Reading a minibinder's interface with an EF-Tu domain

The surface this binder covers combines an exposed strand, a hydrophobic patch beside a short helix, and loops bearing charged side chains. It belongs to the target, a translation elongation factor EFTu/EF1A C-terminal domain-containing protein from Bacteroidota. All structures and binding effects here are computed rather than measured, so they may be mistaken.

Target sequence: METKQADFIATLTYRTKEQGGRKTAAVSGYRPQVKFDFDEMQTSGQQTFIDRKLVFPGDTVDAEIKIIAVEYFENKLTEGMEFKFMEGPTTIGTGKIKHILNERLKKASR

Starting minibinder, 73 residues: NGVWVWVSSLAEARRLLRRMIRRRMSPESIRAMRAFIRDYEETEREEAAEGYDPEADRGDRPVLSIYMRIPPR

Predicted complex (target, then binder):
């Protein structure tokens, strides 16, 4: 049985080291916490980079994102929605949802 | 009412869920913790099937965590 693993595709912008981001490159599998503006809750969100193996501080990259606690976020996400990804209190970068793959997450129209 | 905390282990999550139920936290909060536990268990099964050893590999796969409101002890 094949598994569909990603919840959405996002464009990620990594902060530079000088902005307080990571000091080193990230590889696919990195799962900092995701924070959406509508809620103070944060949950792990695994990044799988598209068309590259390494992402450096300051880079912009498209990635597949898989969040944990998916059921909590049902009907809450929209394409174009922005979010932060975090290590503890530290913002590592920002993202913008490009395409929602897990239809359960799509906010209902109206 | 509650305090915002990082929950980063399955054992801790299970203990806190019991407290949240006992203290009658909102259904939405309880649902969030249940979803976290369910997905944590699934991720651990997947990683075990891959042969991933979190003690030996501390790279870019940090411990799964959720930041949420928990009733005080």
């Amino acid at each position: 049985m094949e598994t569909k693993q990603a919840d959405f595709i996002a464009t990620l912008t990594y902060r530079t080291k000088e902005q307080g981001g990571r000091k080193t490159a990230a590889v696919s599998g990195y799962r900092p916490q995701v924070k959406f503006d509508f809620d103070e809750m944060q949950t792990s969100g695994q990044q799988t980079f598209i068309d590259r193996k390494l992402v450096f501080p300051g880079d912009t990259v498209d990635a597949e994102i898989k969040i944990i606690a998916v059921e909590y976020f049902e009907n809450k996400l929209t394409e174009g929605m922005e979010f932060k990804f975090m290590e503890g209190p530290t913002t590592i970068g920002t993202g913008k949802i490009k395409h929602i793959l897990n239809e359960r997450l799509k906010k209902a129209s109206r | 009412n509650g305090v915002w905390v990082w929950v980063s282990s399955l054992a801790e999550a299970r203990r806190l869920l019991r407290r949240m139920i006992r203290r009658r936290m909102s259904p939405e909060s309880i649902r969030a913790m249940r979803a976290f536990i369910r997905d944590y268990e699934e991720t651990e099964r997947e990683e075990a099937a891959e042969g991933y050893d979190p003690e030996a590999d501390r790279g870019d796969r940090p411990v799964l965590s959720i930041y949420m409101r928990i009733p005080p002890r």

The binder lays its second helix across target Ile68 to Tyr72, while a loop and its second strand run past target Arg31 and along Met41 to Ser44. Each step makes substitutions in the parent sequence, the best binder so far, and only a predicted improvement is carried forward.

Problem 1. Hypothetically, would F36E+P62W+S65Q make this binder worse or better at binding?

Solution. Far worse, by prediction. In the parent, Phe36 rests on target Ile68, Pro62 holds target Arg31, and Ser65 hydrogen-bonds to target Gln33 and Ser44. The variant cannot be placed reliably. A charge against Ile68 is a plausible cause, though the substitutions are not separated here.

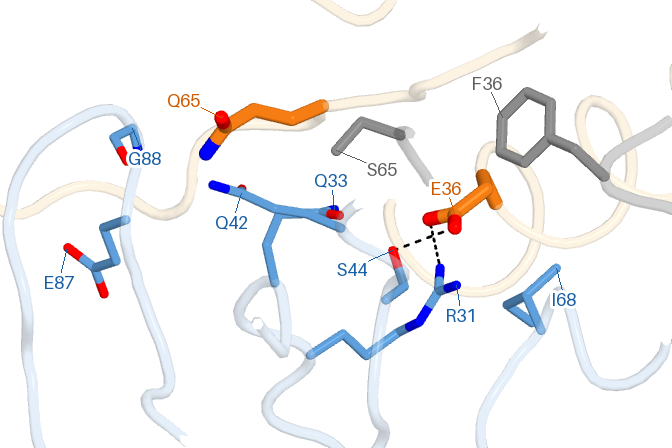
S65Q and F36E, with old side chains gray, new ones orange, and target residues, including Gln33, Ser44 and Ile68, blue. Here and below, any dashes link polar atoms that lie close in one sampled model; the description keeps to bonds found in a majority of the models.

Problem 2. True or false: with A35I, the binder no longer binds as well as the parent sequence.

Solution. False; it is predicted to bind about as well. On the binder's helix, isoleucine keeps alanine's contacts with target Ala69 and Glu71 and also reaches Tyr72. Extra contact need not bring extra benefit.

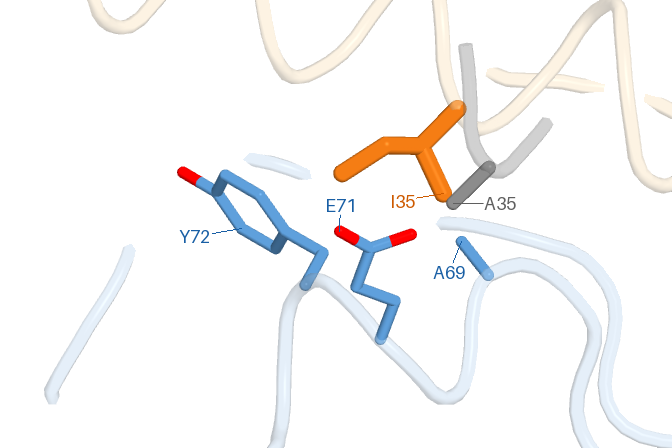
A35I beside target Ala69, Glu71 and Tyr72.

Problem 3. If the parent sequence acquires F36N, which direction would binding move?

Solution. Sharply downward, most likely. A small polar amide replaces the ring covering target Ile68, and no dependable complex emerges. This lone substitution suggests that binder Phe36 is a hydrophobic anchor.

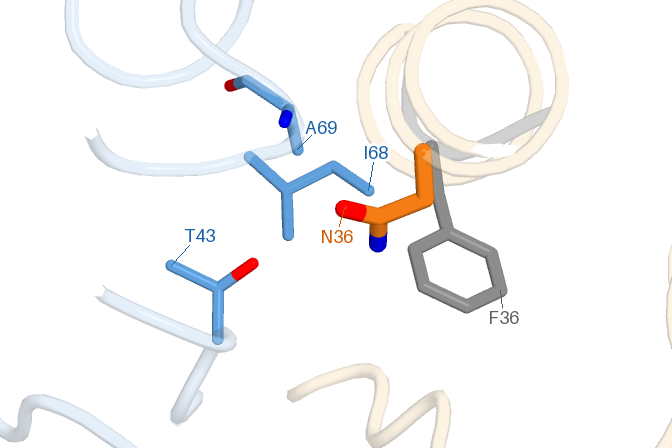
F36N, overlaid on the parent's pose, near target Thr43, Ile68 and Ala69.

Problem 4. I'm worried A32S+D60Q+M68D might wreck binding. Should I be?

Solution. Yes, binding is predicted to worsen greatly. The parent's Ala32 and Met68 touch target Tyr72 and Met41 respectively, and its loop residue Asp60 forms a salt bridge with target Arg22. The variant's placement is uncertain. Making nonpolar contacts polar and removing the charge at binder position 60 could each contribute.

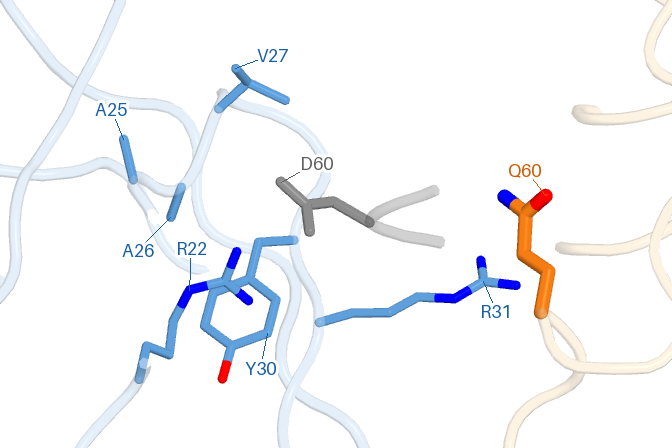
D60Q, overlaid on the parent's pose, near target Arg22, Val27, Tyr30 and Arg31.

Problem 5. Should I expect P71R to leave binding intact, or change it?

Solution. Expect a change for the better. Pro71, in the binder's tail, has no steady partner, whereas arginine forms a salt bridge with target Glu40. Its reach and positive charge probably suit that acidic loop. P71R joins the parent sequence.

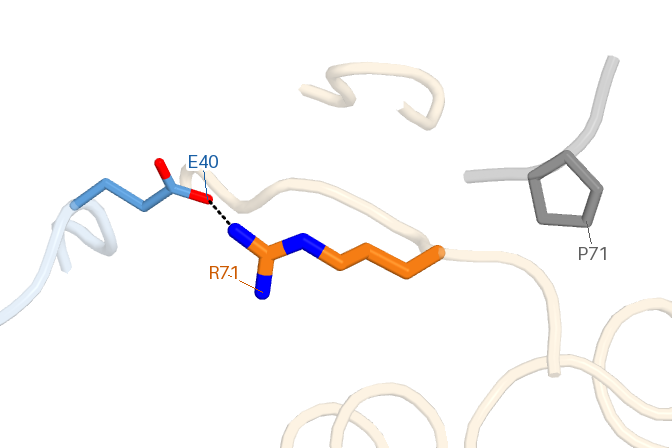
P71R and target Glu40, with the earlier binder overlaid on the variant's pose.

Problem 6. How is the thermodynamic favourability of binding affected by T43V?

Solution. It is essentially unaffected in the prediction. Either side chain at this helix position only grazes target Arg31 and Ile68. The salt bridges from binder Arg69 and Arg71 to target Glu40 disappear without evident cost, so such a bridge may not fully explain step 5.

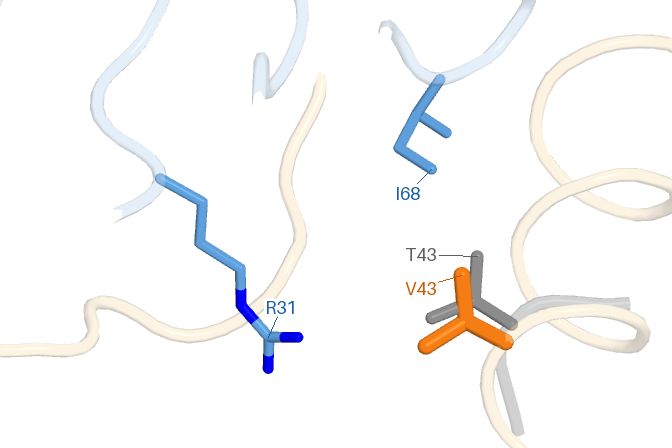
T43V beside target Arg31 and Ile68.

Problem 7. Hypothetically, would D39L+R61A+S65L make binding worse or better?

Solution. Much worse, as modelled, with no trustworthy binding position. The parent's Asp39 hydrogen-bonds to the backbone of target Ala69 and Val70, its Arg61 touches target Gly29, and its Ser65 bonds to target Gln33. Leucine side chains cannot make hydrogen bonds, which may account for part of the loss.

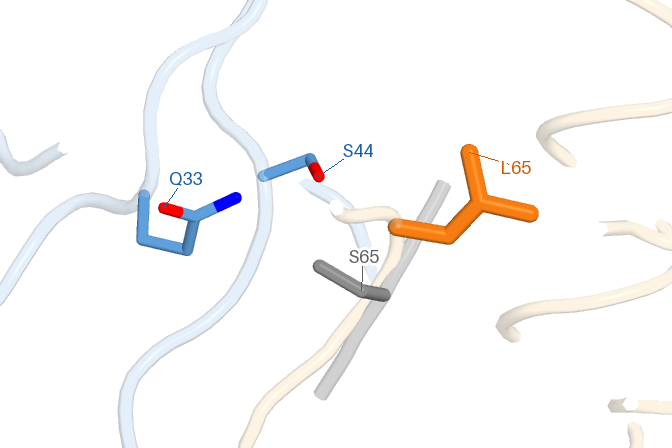
S65L beside target Gln33 and Ser44.

Problem 8. True or false: with F36E+D39E+E46R, the binder no longer binds as well as the parent sequence.

Solution. True, it is predicted to bind far less well, and its placement is unresolved. Binder Phe36 and Asp39 both lean on target Ile68 in the parent, while binder Glu46 hardly reaches the target. Losing the ring fits step 3, although the other substitutions may add harm.

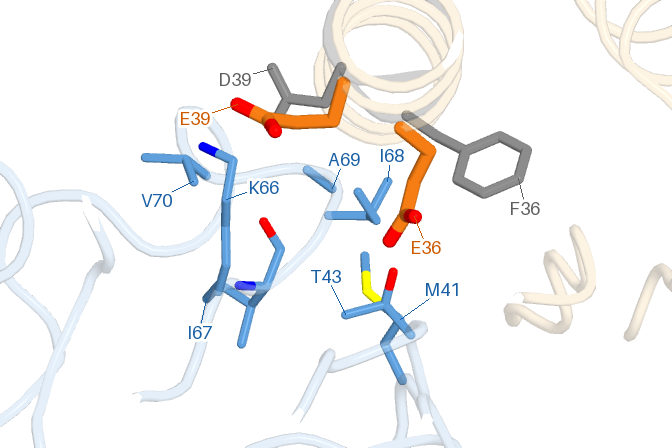
F36E and D39E, overlaid on the parent's pose, near target Ile68, Ala69 and Val70.

Problem 9. Supposing the parent sequence acquires Y67T, which way would binding move?

Solution. Upward, most likely. This strand position keeps its backbone pairing with target Gln42, but trades tyrosine's packing there for a hydrogen bond to target Gln33. Threonine favors strands, and its short side chain seems to position a hydroxyl well. Y67T is carried forward.

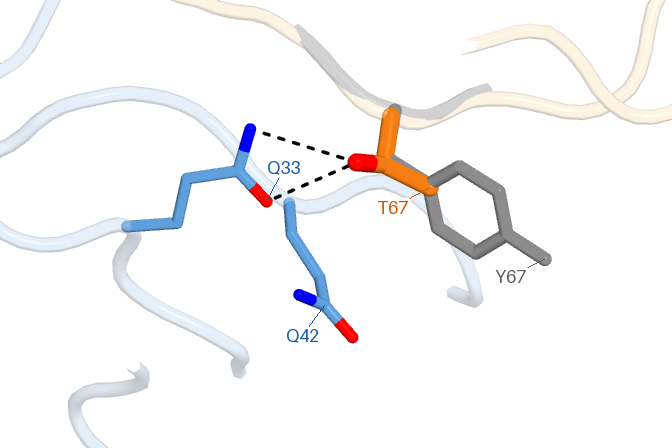
Y67T beside target Gln33 and Gln42.

Problem 10. Should I worry that Y40M+V63H+T67N might wreck binding?

Solution. Yes, predicted binding falls steeply, leaving no convincing arrangement. The parent's Tyr40 and Val63 only brush the target, whereas its Thr67 bonds to target Gln33 and Gln42. Asparagine may suit the strand poorly, but this step does not isolate it.

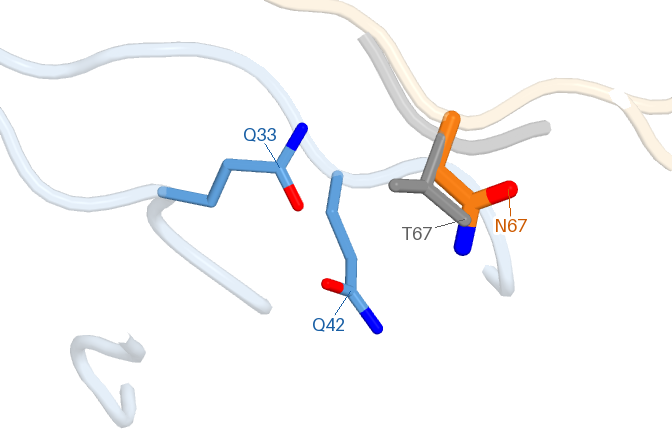
T67N beside target Gln33 and Gln42.

Problem 11. Should I expect A35V to leave binding intact, or change it?

Solution. Expect a large change for the worse. Valine still meets target Ala69 and Glu71 but loses the Tyr72 contact that alanine makes in this parent, and binder Met68 leaves target Met41. Since the larger isoleucine is tolerated in an earlier parent, neither bulk nor these contacts explain the drop well.

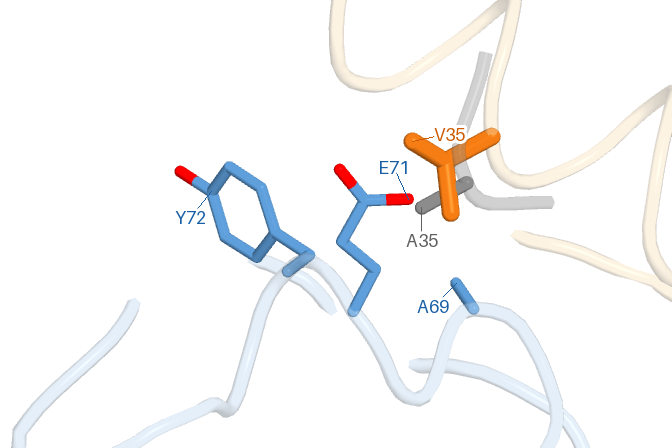
A35V beside target Ala69, Glu71 and Tyr72.

Problem 12. How does E46L+P62Y+V63P affect the thermodynamic favourability of binding?

Solution. It is predicted to go up. Binder Tyr62 keeps proline's backbone bond to target Arg31, nestles against target Tyr30, Pro32 and Glu87, and hydrogen-bonds to the Gly88 backbone. Binder Leu46 now lies against target Lys4, while binder position 63 stays peripheral. Broader packing plausibly helps, but the credit belongs to the set, and all three are kept.

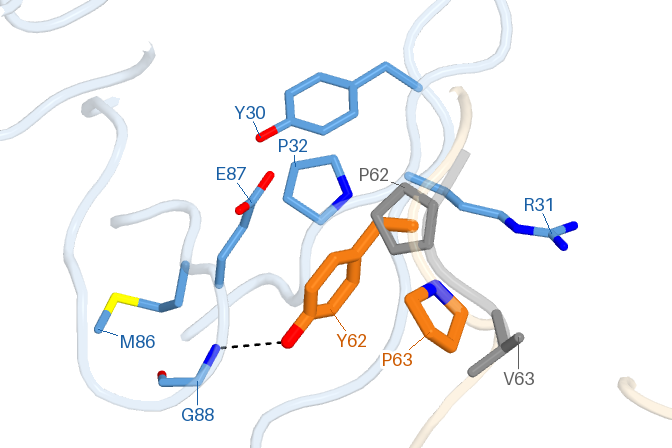
P62Y and V63P with target Tyr30, Arg31, Pro32, Glu87 and Gly88.

Problem 13. Hypothetically, would E28L make binding worse or better?

Solution. Neither, according to the prediction. Leucine on the binder's helix removes a negative charge near target Asp39, but exchanges a hydrogen bond to target Tyr72 for nonpolar contact. The effects may cancel.

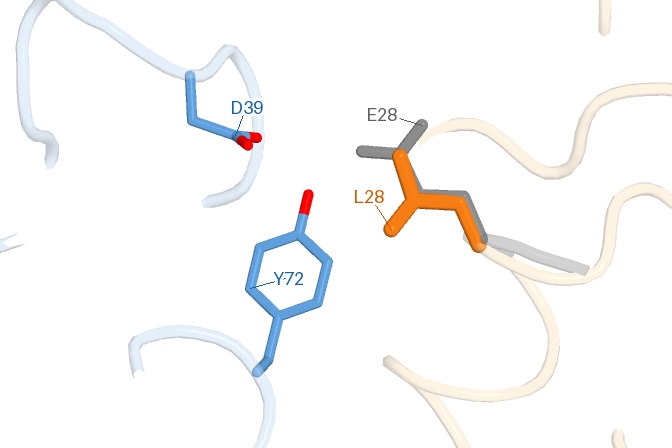
E28L beside target Asp39 and Tyr72.

Problem 14. True or false: with L64P, the binder no longer binds as well as the parent sequence.

Solution. False; modelled binding is about equal. Proline sits against target Arg31 and Ile68 as leucine does, so the binder's loop apparently accommodates the rigid ring.

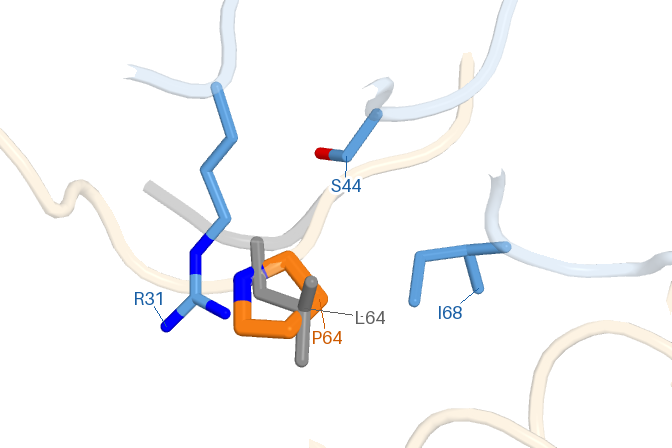
L64P near target Arg31, Ser44 and Ile68.

Problem 15. If the parent sequence acquires A32F, where would binding go?

Solution. Probably nowhere; the prediction stays flat. Alanine at this helix position touches only target Tyr72, while phenylalanine adds target Met41, Thr43, Ala69 and Phe73. Meanwhile binder Arg31 stops packing against target Tyr72 and binder Ile66 leaves target Met41, so the ring may merely redistribute contact.

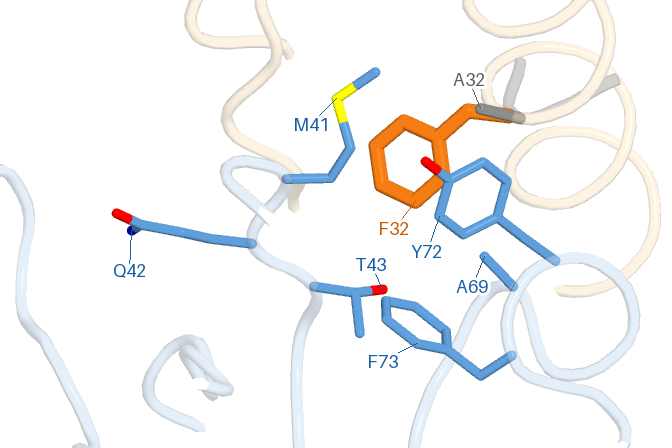
A32F among target Met41, Thr43, Ala69, Tyr72 and Phe73.

Problem 16. I'm worried E47W+T67Y+R71Q might wreck binding. Should I be?

Solution. Yes, binding is predicted to weaken severely. Binder Trp47 touches target Arg31 but cannot replace glutamate's salt bridge. Binder Tyr67 gives up the bond to target Gln33, and the tail loses its bridges to target Glu40. Undoing two earlier gains probably contributes, leaving tryptophan's own effect unknown.

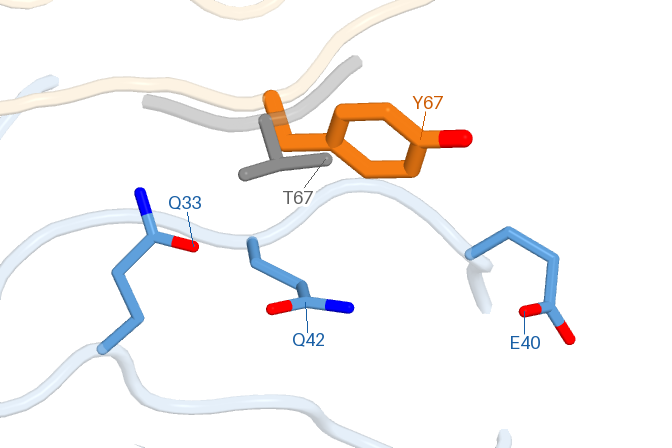
T67Y near target Gln33, Glu40 and Gln42.

Problem 17. Should I expect E42R+R61K+I66K to leave binding intact, or change it?

Solution. Expect it to become much worse, with no credible complex. The parent's Glu42 hydrogen-bonds to target Thr3, its Arg61 to target Gly29, Arg31 and Gln46, and its Ile66 rests on target Met41. Lysine may fail to reproduce arginine's bonds or may sit poorly against methionine; these causes remain entangled.

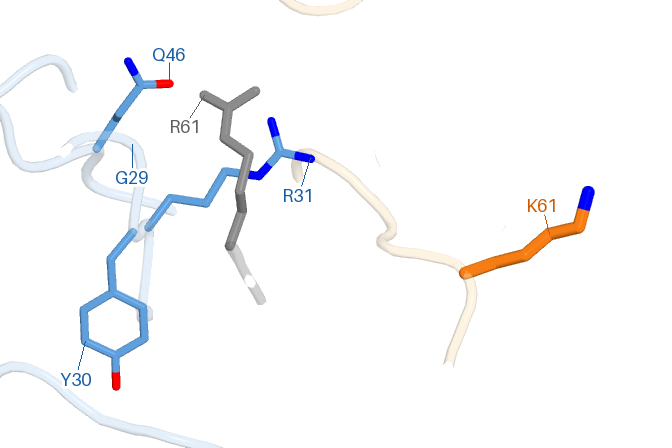
R61K, overlaid on the parent's pose, near target Gly29, Tyr30, Arg31 and Gln46.

The top-ranked variant carries E46L+P62Y+V63P+Y67T+P71R and is predicted to bind far better than the start, with a confidently modelled interface.

Final sequence: NGVWVWVSSLAEARRLLRRMIRRRMSPESIRAMRAFIRDYEETERLEAAEGYDPEADRGDRYPLSITMRIRPR

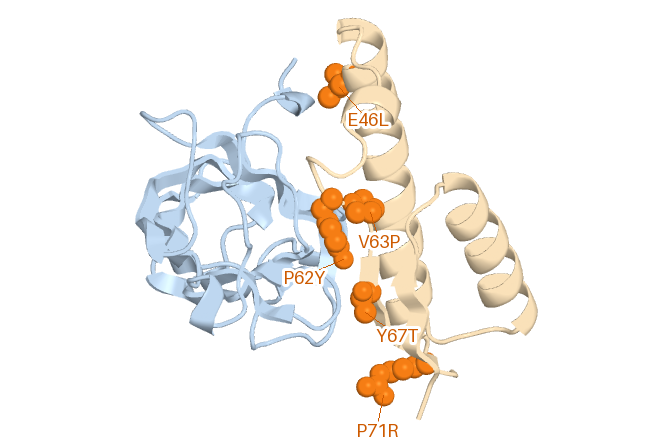
The whole final complex, with the target pale blue, the binder pale orange, and side chains that differ from the start as orange spheres.

On the binder's helix, the predictions favor hydrophobic Phe36 over target Ile68, with alanine retained at position 35. The best design also has binder Asp39 bonding to the target backbone, Leu46 against target Lys4, and Glu47 opposite target Arg31, though none is tested alone.

Along the binder's loop and strand, they favor a short hydroxyl side chain, Thr67, facing target Gln33, and positive Arg71 near target Glu40. Grouped substitutions give less direct support to the binder's aromatic Tyr62, hydrogen-bonding Arg61 and Ser65, and nonpolar Ile66 and Met68 over target Met41.

They argue against polar residues at binder position 36 and valine at 35, and more tentatively against charges facing target Met41. Added bulk at binder positions 32 and 35 brings no predicted gain, even when it touches more of the target.